# Tuning a minibinder against a bacterial PIN domain nuclease

Target, a bacterial PIN domain nuclease: MPQKRLGKYMPQKLKVYLDTSVPNAYFDQKDKTRKQITRDFWLKIRRSQIFISDLVIKEISATNNKKLRNKLLRLVKEFKILSTVDRKITKLAKEYVRRKIIPAKYLEDAIHIGVATVNHIDVLVSWNFEHIVKLKTKKEVNTTNLSLGYDELEIIEPAVF

Starting binder, 71 residues: DDEEKEALKYIYKLAESGDPEIRNLAEMLEGILEKFRKEAEEDGEDDEEAKEDFKVFLELFIKILESQLKQ

Folding the sequences together gives this model.
């Protein structure tokens, strides 16, 4: 195996983006298995660069239970926050919708993928099996990304990390 | 407080943007700030946990505002 060199050739930290479903599951009272997997995942990501976005904060802020909302804000407060208000991100997210990868009603799911792609995220982690973590989405997002000159994005659930 | 005043100044700056998407963001952020401010007032000045929760929110909120203004 090639040796790591000091400085210029040190491996970069993995860049990991979380959509809102992941922090939400950290306190999930209905699905204890999902909660435990998410908490185990939280320990694993300590060695990674972790990102969320203003969309994640917007979605957390809409949580009806004030005590839970505030716990979620504390949970994510140290992560880096990406802006989703960017013409490139909007254009890419709308292209995912135009290609029927993400239903138009769920444009915000496409924005999570778009913000991750535009910001060169290595791995998007989500519990959203309906629109994000599914085979069709993984394949067609990456076909779209490559065709538009973006890098591939790995899309997984926390259990796979 | 000084952090809340700073957040309002950033929001008003975004609200002056010629870009309607940025103005819509400013409107949304102002609504969220007002909701959290009202909730903190309802908890009362003796609730130290509520004060700390509001400070955490303001720190995150200012990060979002600063990130948007750099664009």
């Amino acid at each position: 195996m090639p040796q790591k060199r000091l400085g210029k050739y040190m491996p970069q930290k993995l860049k990991v983006y979380l959509d809102t479903s992941v922090p939400n599951a950290y306190f999930d009272q209905k699905d204890k298995t999902r909660k435990q997997i998410t908490r185990d995942f939280w320990l694993k990501i300590r060695r990674s660069q972790i990102f969320i976005s203003d969309l994640v904060i917007k979605e957390i802020s809409a949580t009806n239970n004030k005590k839970l909302r505030n716990k979620l804000l504390r949970l994510v407060k140290e992560f880096k926050i990406l802006s989703t208000v960017d013409r490139k991100i909007t254009k890419l997210a709308k292209e995912y919708v135009r290609r029927k990868i993400i239903p138009a009603k769920y444009l915000e799911d496409a924005i999570h993928i778009g913000v991750a792609t535009v910001n060169h995220i290595d791995v998007l982690v989500s519990w959203n099996f309906e629109h994000i973590v599914k085979l069709k989405t993984k394949k067609e997002v990456n076909t779209t990304n490559l065709s538009l000159g973006y890098d591939e994005l790995e899309i997984i659930e926390p259990a796979v990390f | 407080d000084d952090e809340e005043k700073e957040a309002l100044k950033y929001i008003y700056k975004l609200a002056e943007s010629g870009d309607p998407e940025i103005r819509n963001l400013a409107e949304m952020l102002e609504g969220i700030l007002e909701k959290f401010r009202k909730e903190a007032e309802e908890d009362g000045e003796d609730d130290e946990e509520a004060k700390e929760d509001f400070k955490v929110f303001l720190e995150l909120f200012i990060k979002i505002l600063e990130s948007q203004l750099k664009q």

The site was mostly helical. On the target, nonpolar I57 and L73 lay among basic K58, K66, R69, R74 and K77, with D54, S61 and N70 nearby. I81 on a strand and loop residues S83 and V85 extended the surface. The binder met it with helices 2 and 3.

All structures and binding outcomes here were computed, and none was measured. Each mutant was built on, and compared with, the best design so far, called the working design.

## 1. F36W, E39Y and F57A

Binder F36 rested against target S61, R69 and L73, and binder F57 also met L73. Binder E39 lay against target K66 and formed a salt bridge with R69.

In the model, these substitutions made the binder far less sticky, and they were dropped. No reliable complex emerged. Enlarging one ring, deleting another and removing an acid could each have hurt.

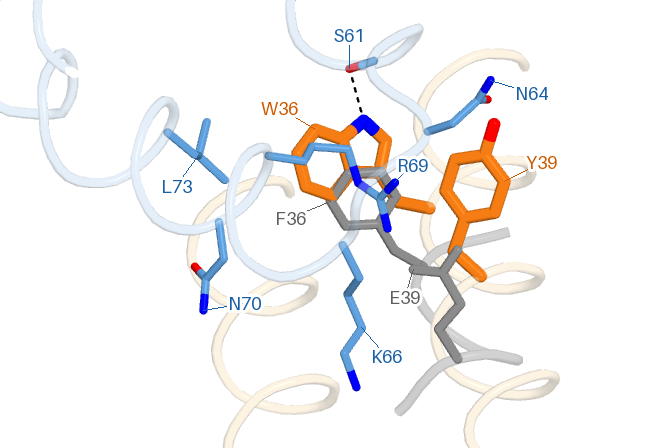
F36W and E39Y near target S61, K66, R69 and L73, with old side chains gray, new ones orange and target residues blue. Only one of the repeated predictions is pictured each time, with dashes for its possible hydrogen bonds; the description keeps to bonds found in a majority of the models.

## 2. Q68E

Binder Q68, on helix 3, hydrogen-bonded to target S83 and leaned on V85.

With Q68E, predicted affinity decreased, so glutamine stayed. The glutamate kept the S83 bond but lost the V85 contact and sat near target D54. Repulsion between the acids was a likely cost.

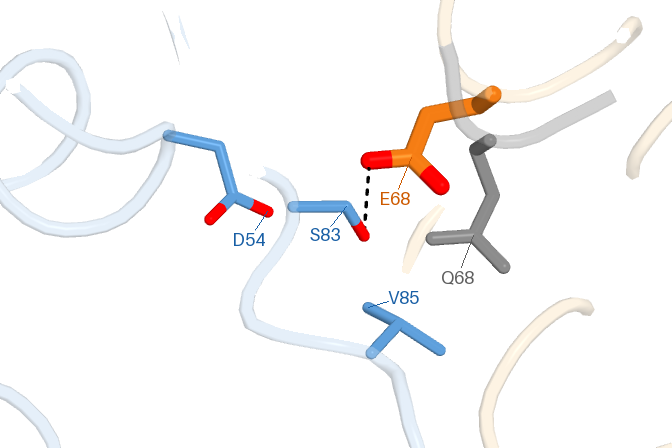
Q68E with target D54, S83 and V85.

## 3. L25Q, F36Y and V56L

Binder L25 touched target V85, F36 met target S61, R69 and L73, and V56 lay along target R74 and K77.

With these included, the binder was predicted to fall far short of the working design, which stood. Binder Y36 hydrogen-bonded to target R69 but left S61, while L56 kept valine's partners. Binder Q25 and Q68 gained hydrogen bonds to target D54, as binder I64 lost contact with it. The added bonds apparently could not offset the altered packing.

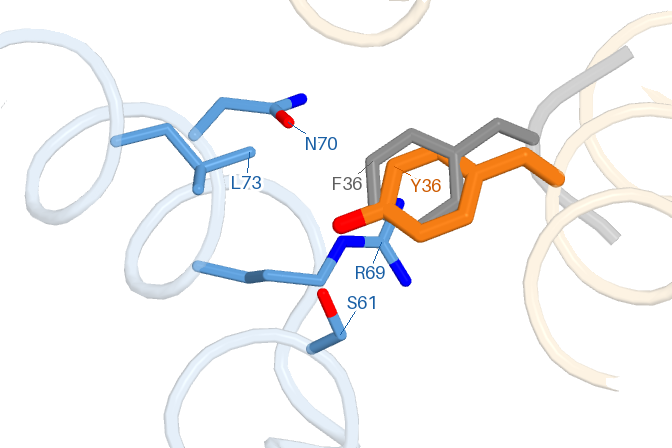
F36Y with target S61, R69, N70 and L73.

## 4. F36Y, L60Q and K63I

Besides F36, this changed binder L60, which contacted target L73 and K77, and K63, which hydrogen-bonded to the target's K77 backbone and rested on I81.

Once these were made, the expected grip was far looser, and none was kept. The binder could not be placed with confidence. Polar groups at 36 and 60 may have suited the nonpolar patch around target L73 poorly.

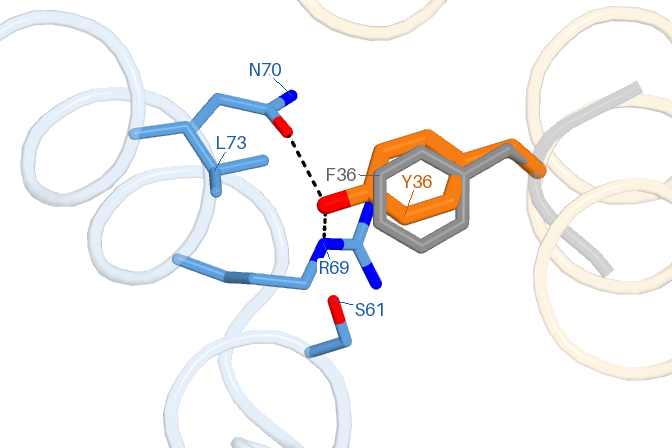
F36Y beside target S61, R69, N70 and L73.

## 5. L60I

Binder L60, on helix 3, sat against target L73 and K77.

L60I rendered the modelled binder stickier, and this became the working design. Isoleucine kept those partners and also reached target I57. It branches closer to the backbone than leucine, which probably filled this hydrophobic space better without adding size.

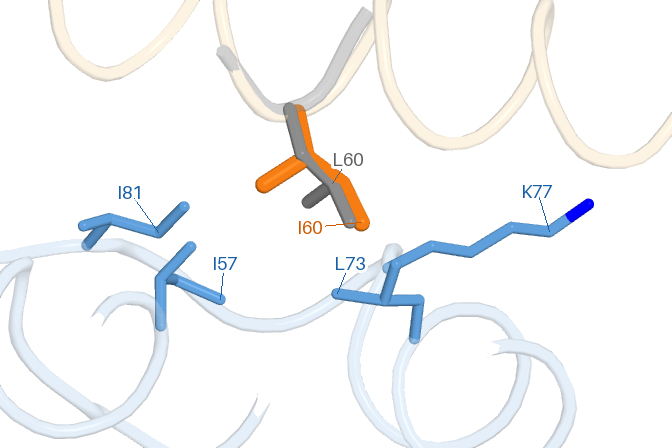
L60I with target I57, L73, K77 and I81.

## 6. F54L

Binder F54, also on helix 3, had no consistent contact with the target.

With F54L, predicted affinity fell, and phenylalanine was retained. Leucine made no consistent contact either, so the interface did not explain the loss. The ring may have supported the binder's own fold.

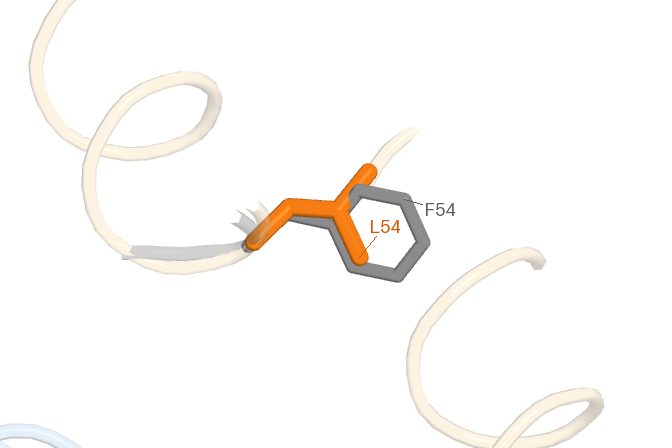
F54L, with no target residue close enough to be drawn.

## 7. I22V, M28E and E39D

All three lay on the binder's helix 2. I22 grazed target V85, M28 rested on target K58, and E39 touched target K66 while pairing with R69.

With this set included, the binder was predicted to outbind the working design, and all three were carried forward. Binder E28 formed a salt bridge with target K58, D39 kept glutamate's contacts, and V22 still only grazed V85. Binder I32 eased off target S61. The new charge pair was a plausible source of the gain, though no mutant isolated it.

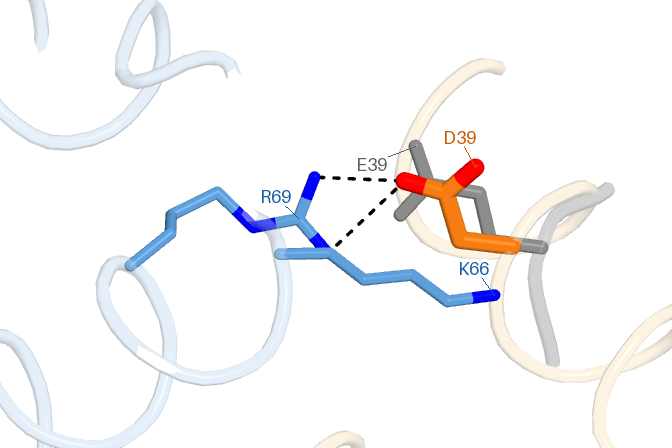
E39D with target K66 and R69.

## 8. G31P, I32M and K35Q

Binder G31 had no lasting target contact, I32 now just brushed target S61, and K35 sat near the like charge of target R69.

Once these were made, the predicted grip was about as tight as before, and the working design stood. Binder M32 packed against target S61, P31 and Q35 made no lasting contact, and K63 gained a hydrogen bond to the target's F79 backbone. Any benefit from packing or reduced repulsion may have been cancelled by a proline within the helix.

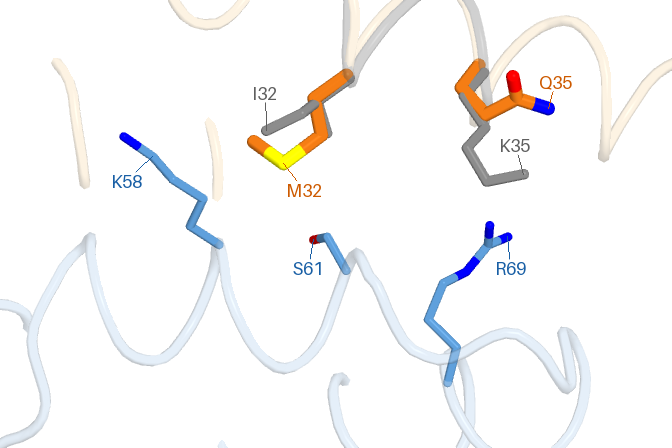
I32M and K35Q with target K58, S61 and R69.

## 9. D53N, I60N and Q68M

Binder D53 hydrogen-bonded to target N70 and formed a salt bridge with R74. Binder I60 met target I57, L73 and K77, while Q68 engaged target S83 and V85.

In the model, this trio left the binder far less sticky, and it was discarded. No trustworthy pose was found. Like the earlier glutamine, asparagine at 60 probably clashed chemically with its hydrophobic surroundings, but a charge and a hydrogen-bonding group were removed too.

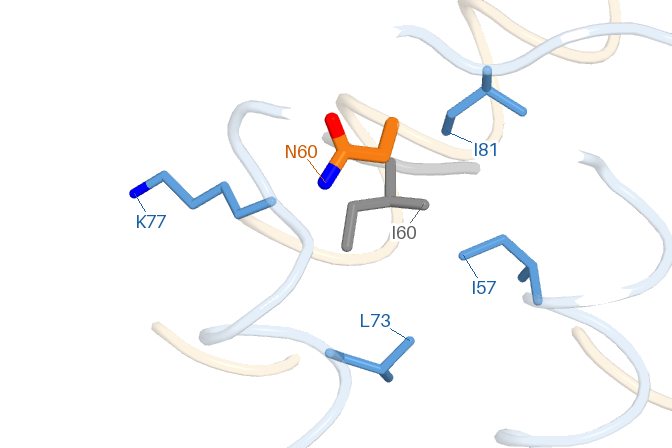
I60N with target I57, L73, K77 and I81.

## 10. E21W, E28L and E52R

Binder E21 and E52 only skimmed target V85 and R74, respectively. Binder E28 paired with target K58.

With these substitutions, predicted affinity dropped sharply, and none was adopted. Binder L28 packed against target I57 and K58 without a salt bridge, W21 merely brushed target S83, and R52 made no stable contact. Removing three acids and adding an arginine probably made a poor match for this basic surface.

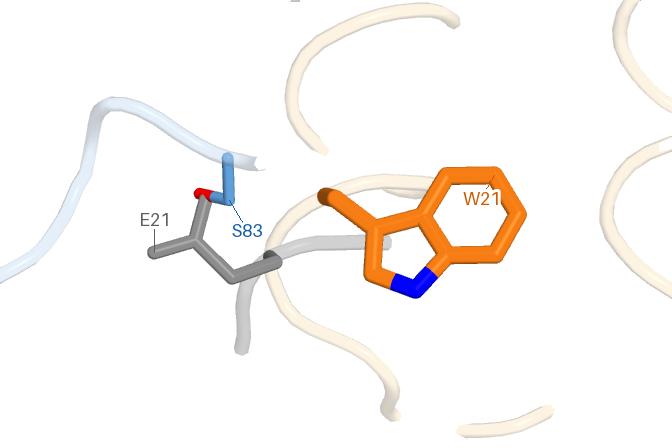
E21W near target S83, with the old binder laid onto the new pose.

## 11. F36Y

This time binder F36, lying against target S61, R69 and L73, was changed alone.

As long as F36Y was included, the binder was expected to underperform the working design badly, so phenylalanine stayed. Tyrosine still met target R69 and L73 and hydrogen-bonded to S61, which binder I32 again packed against. The hydroxyl likely cost more in crowding or lost hydration than its bond repaid. That may also explain much of the loss in mutants 3 and 4.

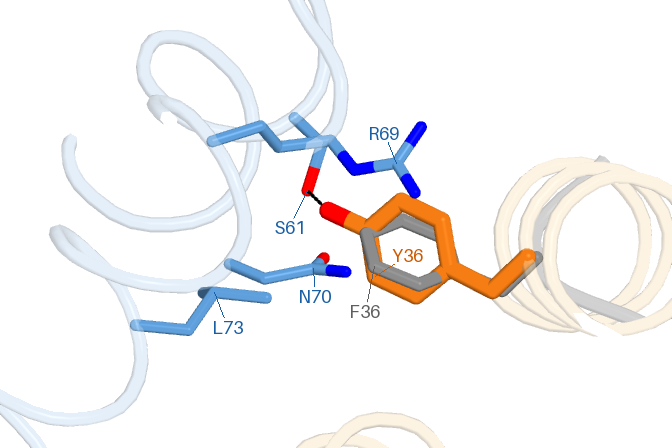
F36Y among target S61, R69, N70 and L73.

## 12. D19K, E28D and F36T

Binder D19, in a loop, lightly touched target R87. Binder E28 paired with target K58, and F36 held its place against target S61, R69 and L73.

Once these were made, the computed grip was far looser, and they were set aside. The complex was too uncertain to read. Losing the ring was a likely cause, although a shorter acid at 28 and a lysine near target R87 could have contributed.

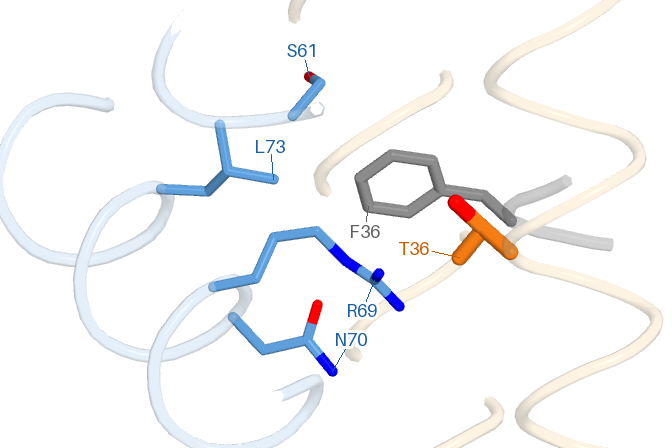
F36T with target S61, R69, N70 and L73.

## 13. D39A

Binder D39 lay against target K66 and formed a salt bridge with R69.

D39A made the modelled binder less sticky, and aspartate was kept. Alanine still touched K66 but could not pair with R69, suggesting that the negative charge itself was useful here.

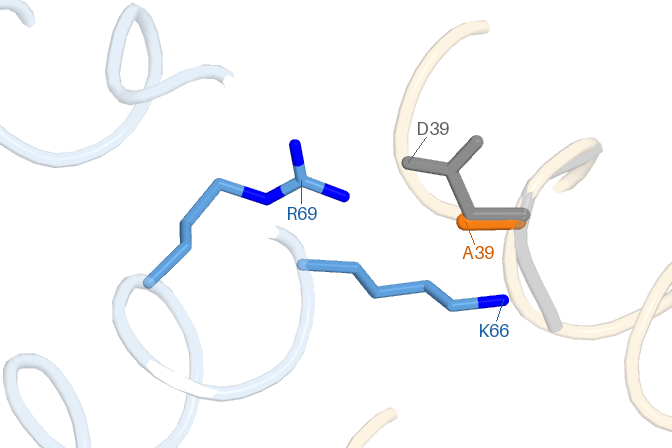
D39A with target K66 and R69.

## 14. F36A, D53N and Q68V

Binder F36 contacted target S61, R69 and L73, D53 engaged target N70 and R74, and Q68 met target S83 and V85.

With this combination, predicted affinity fell steeply, leaving the working design unchanged. Binder A36 lost steady contact, and V68 only grazed target S83. Binder N53 still touched target N70, but without its hydrogen bond, and offered R74 a hydrogen bond in place of the salt bridge. The interface probably weakened at all three places.

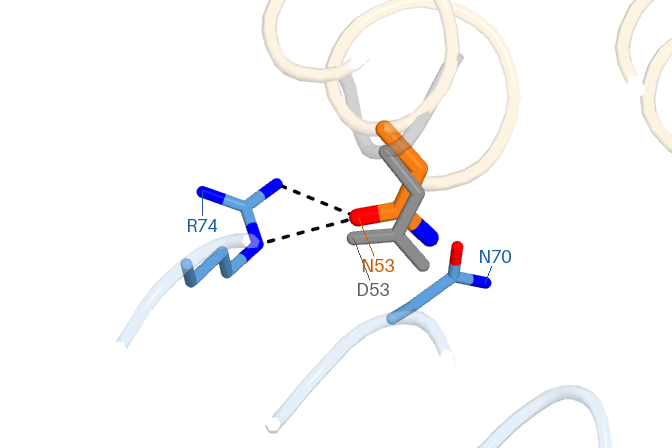
D53N with target N70 and R74.

## 15. F36A, D53N and Q68I

The same binder residues were changed, with isoleucine now replacing Q68 beside target S83 and V85.

With these included, the binder was predicted to trail the working design by far, and they were dropped. Binder A36 and N53 behaved as before. Binder I68 packed against target V85 but could not hydrogen-bond to S83. That packing apparently did not make up for the missing ring and polar interactions.

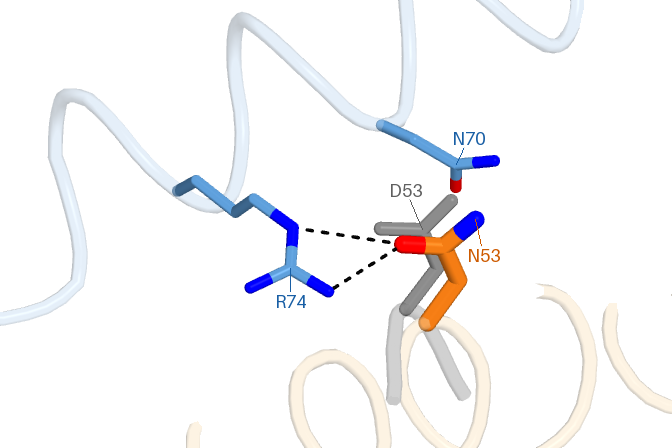
D53N beside target N70 and R74.

## 16. K63M

Binder K63 hydrogen-bonded to the target's K77 backbone and lay against I81.

Once K63M was made, the expected grip was looser, so lysine remained. Methionine only brushed K77 and I81. Though similar in length, it lacks the amino group that probably anchored lysine to the backbone carbonyl.

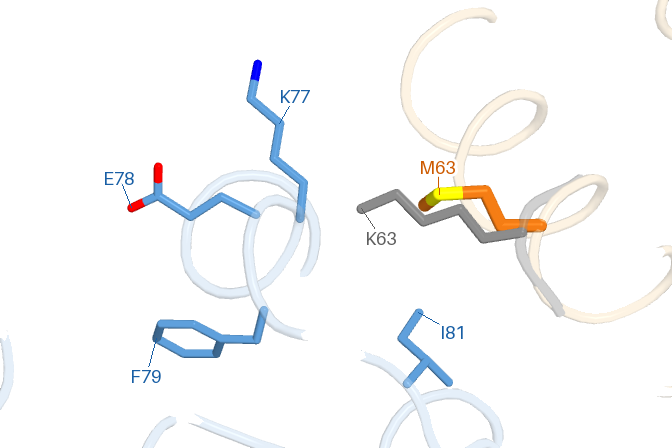
K63M with target K77, E78, F79 and I81.

## 17. E6R, E21M and K35Q

Binder E6, on helix 1, had no regular target contact. Binder E21 skimmed target V85, and K35 sat near positively charged target R69.

In the model, these substitutions made the binder stickier, and all were kept. Binder M21 packed against target V85 and R87, Q35 lightly touched target R69, and R6 stayed out of contact. Added packing and relieved repulsion were both plausible contributors, but their shares were not separated.

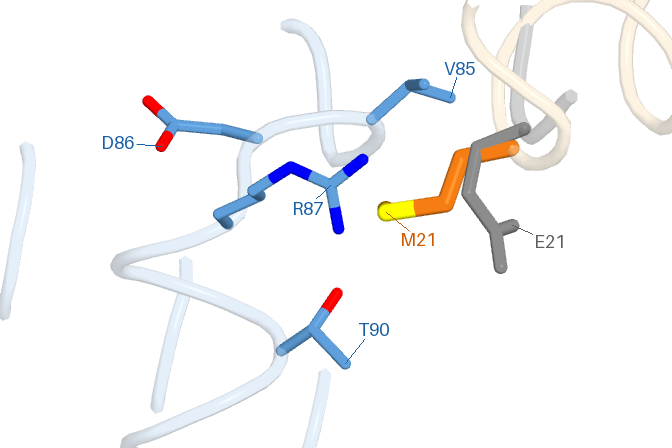
E21M with target V85, D86, R87 and T90.

## The final design and what this target wants

Mutant 17 was the best overall: DDEEKRALKYIYKLAESGDPMVRNLAEELEGILEQFRKDAEEDGEDDEEAKEDFKVFLEIFIKILESQLKQ

It carried E6R, E21M, I22V, M28E, K35Q, E39D and L60I. Its interface was modelled with confidence, and it was predicted to bind far better than the starting design.

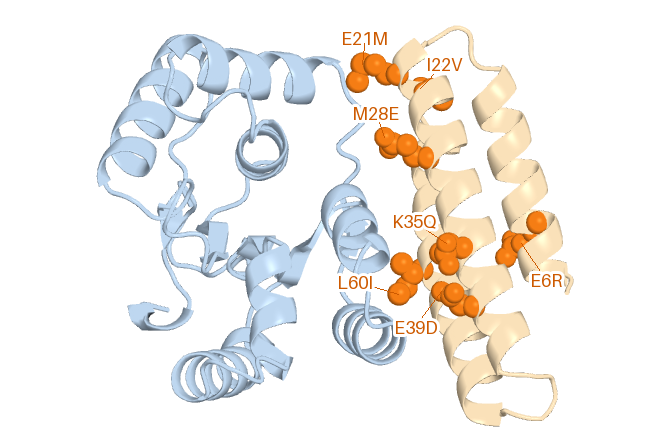
The final complex, with the target pale blue, the binder pale orange and side chains differing from the start as orange spheres.

The predictions favored a closely fitted hydrophobic center: phenylalanine at binder position 36 against target S61, R69 and L73, and isoleucine at 60 against target I57, L73 and K77. Binder V56, F57 and I64 filled out this patch, while M21 and L25 covered target V85.

Around it, they favored acids facing the target's basic residues. In the final model, binder D19 paired with target R87, E28 with K58, D39 with R69, E42 and D43 with K66, and D53 with R74. Of these, only the charge at 39 was tested alone. Lysine at binder 63 suited the target's K77 backbone, and neutral glutamine at 68 suited target S83.

The predictions argued against replacing binder F36, even with tyrosine, and against an acid at 68 near target D54 or leucine in place of binder F54. Polar residues at 60 also looked unfavorable, though they were only tried in combinations.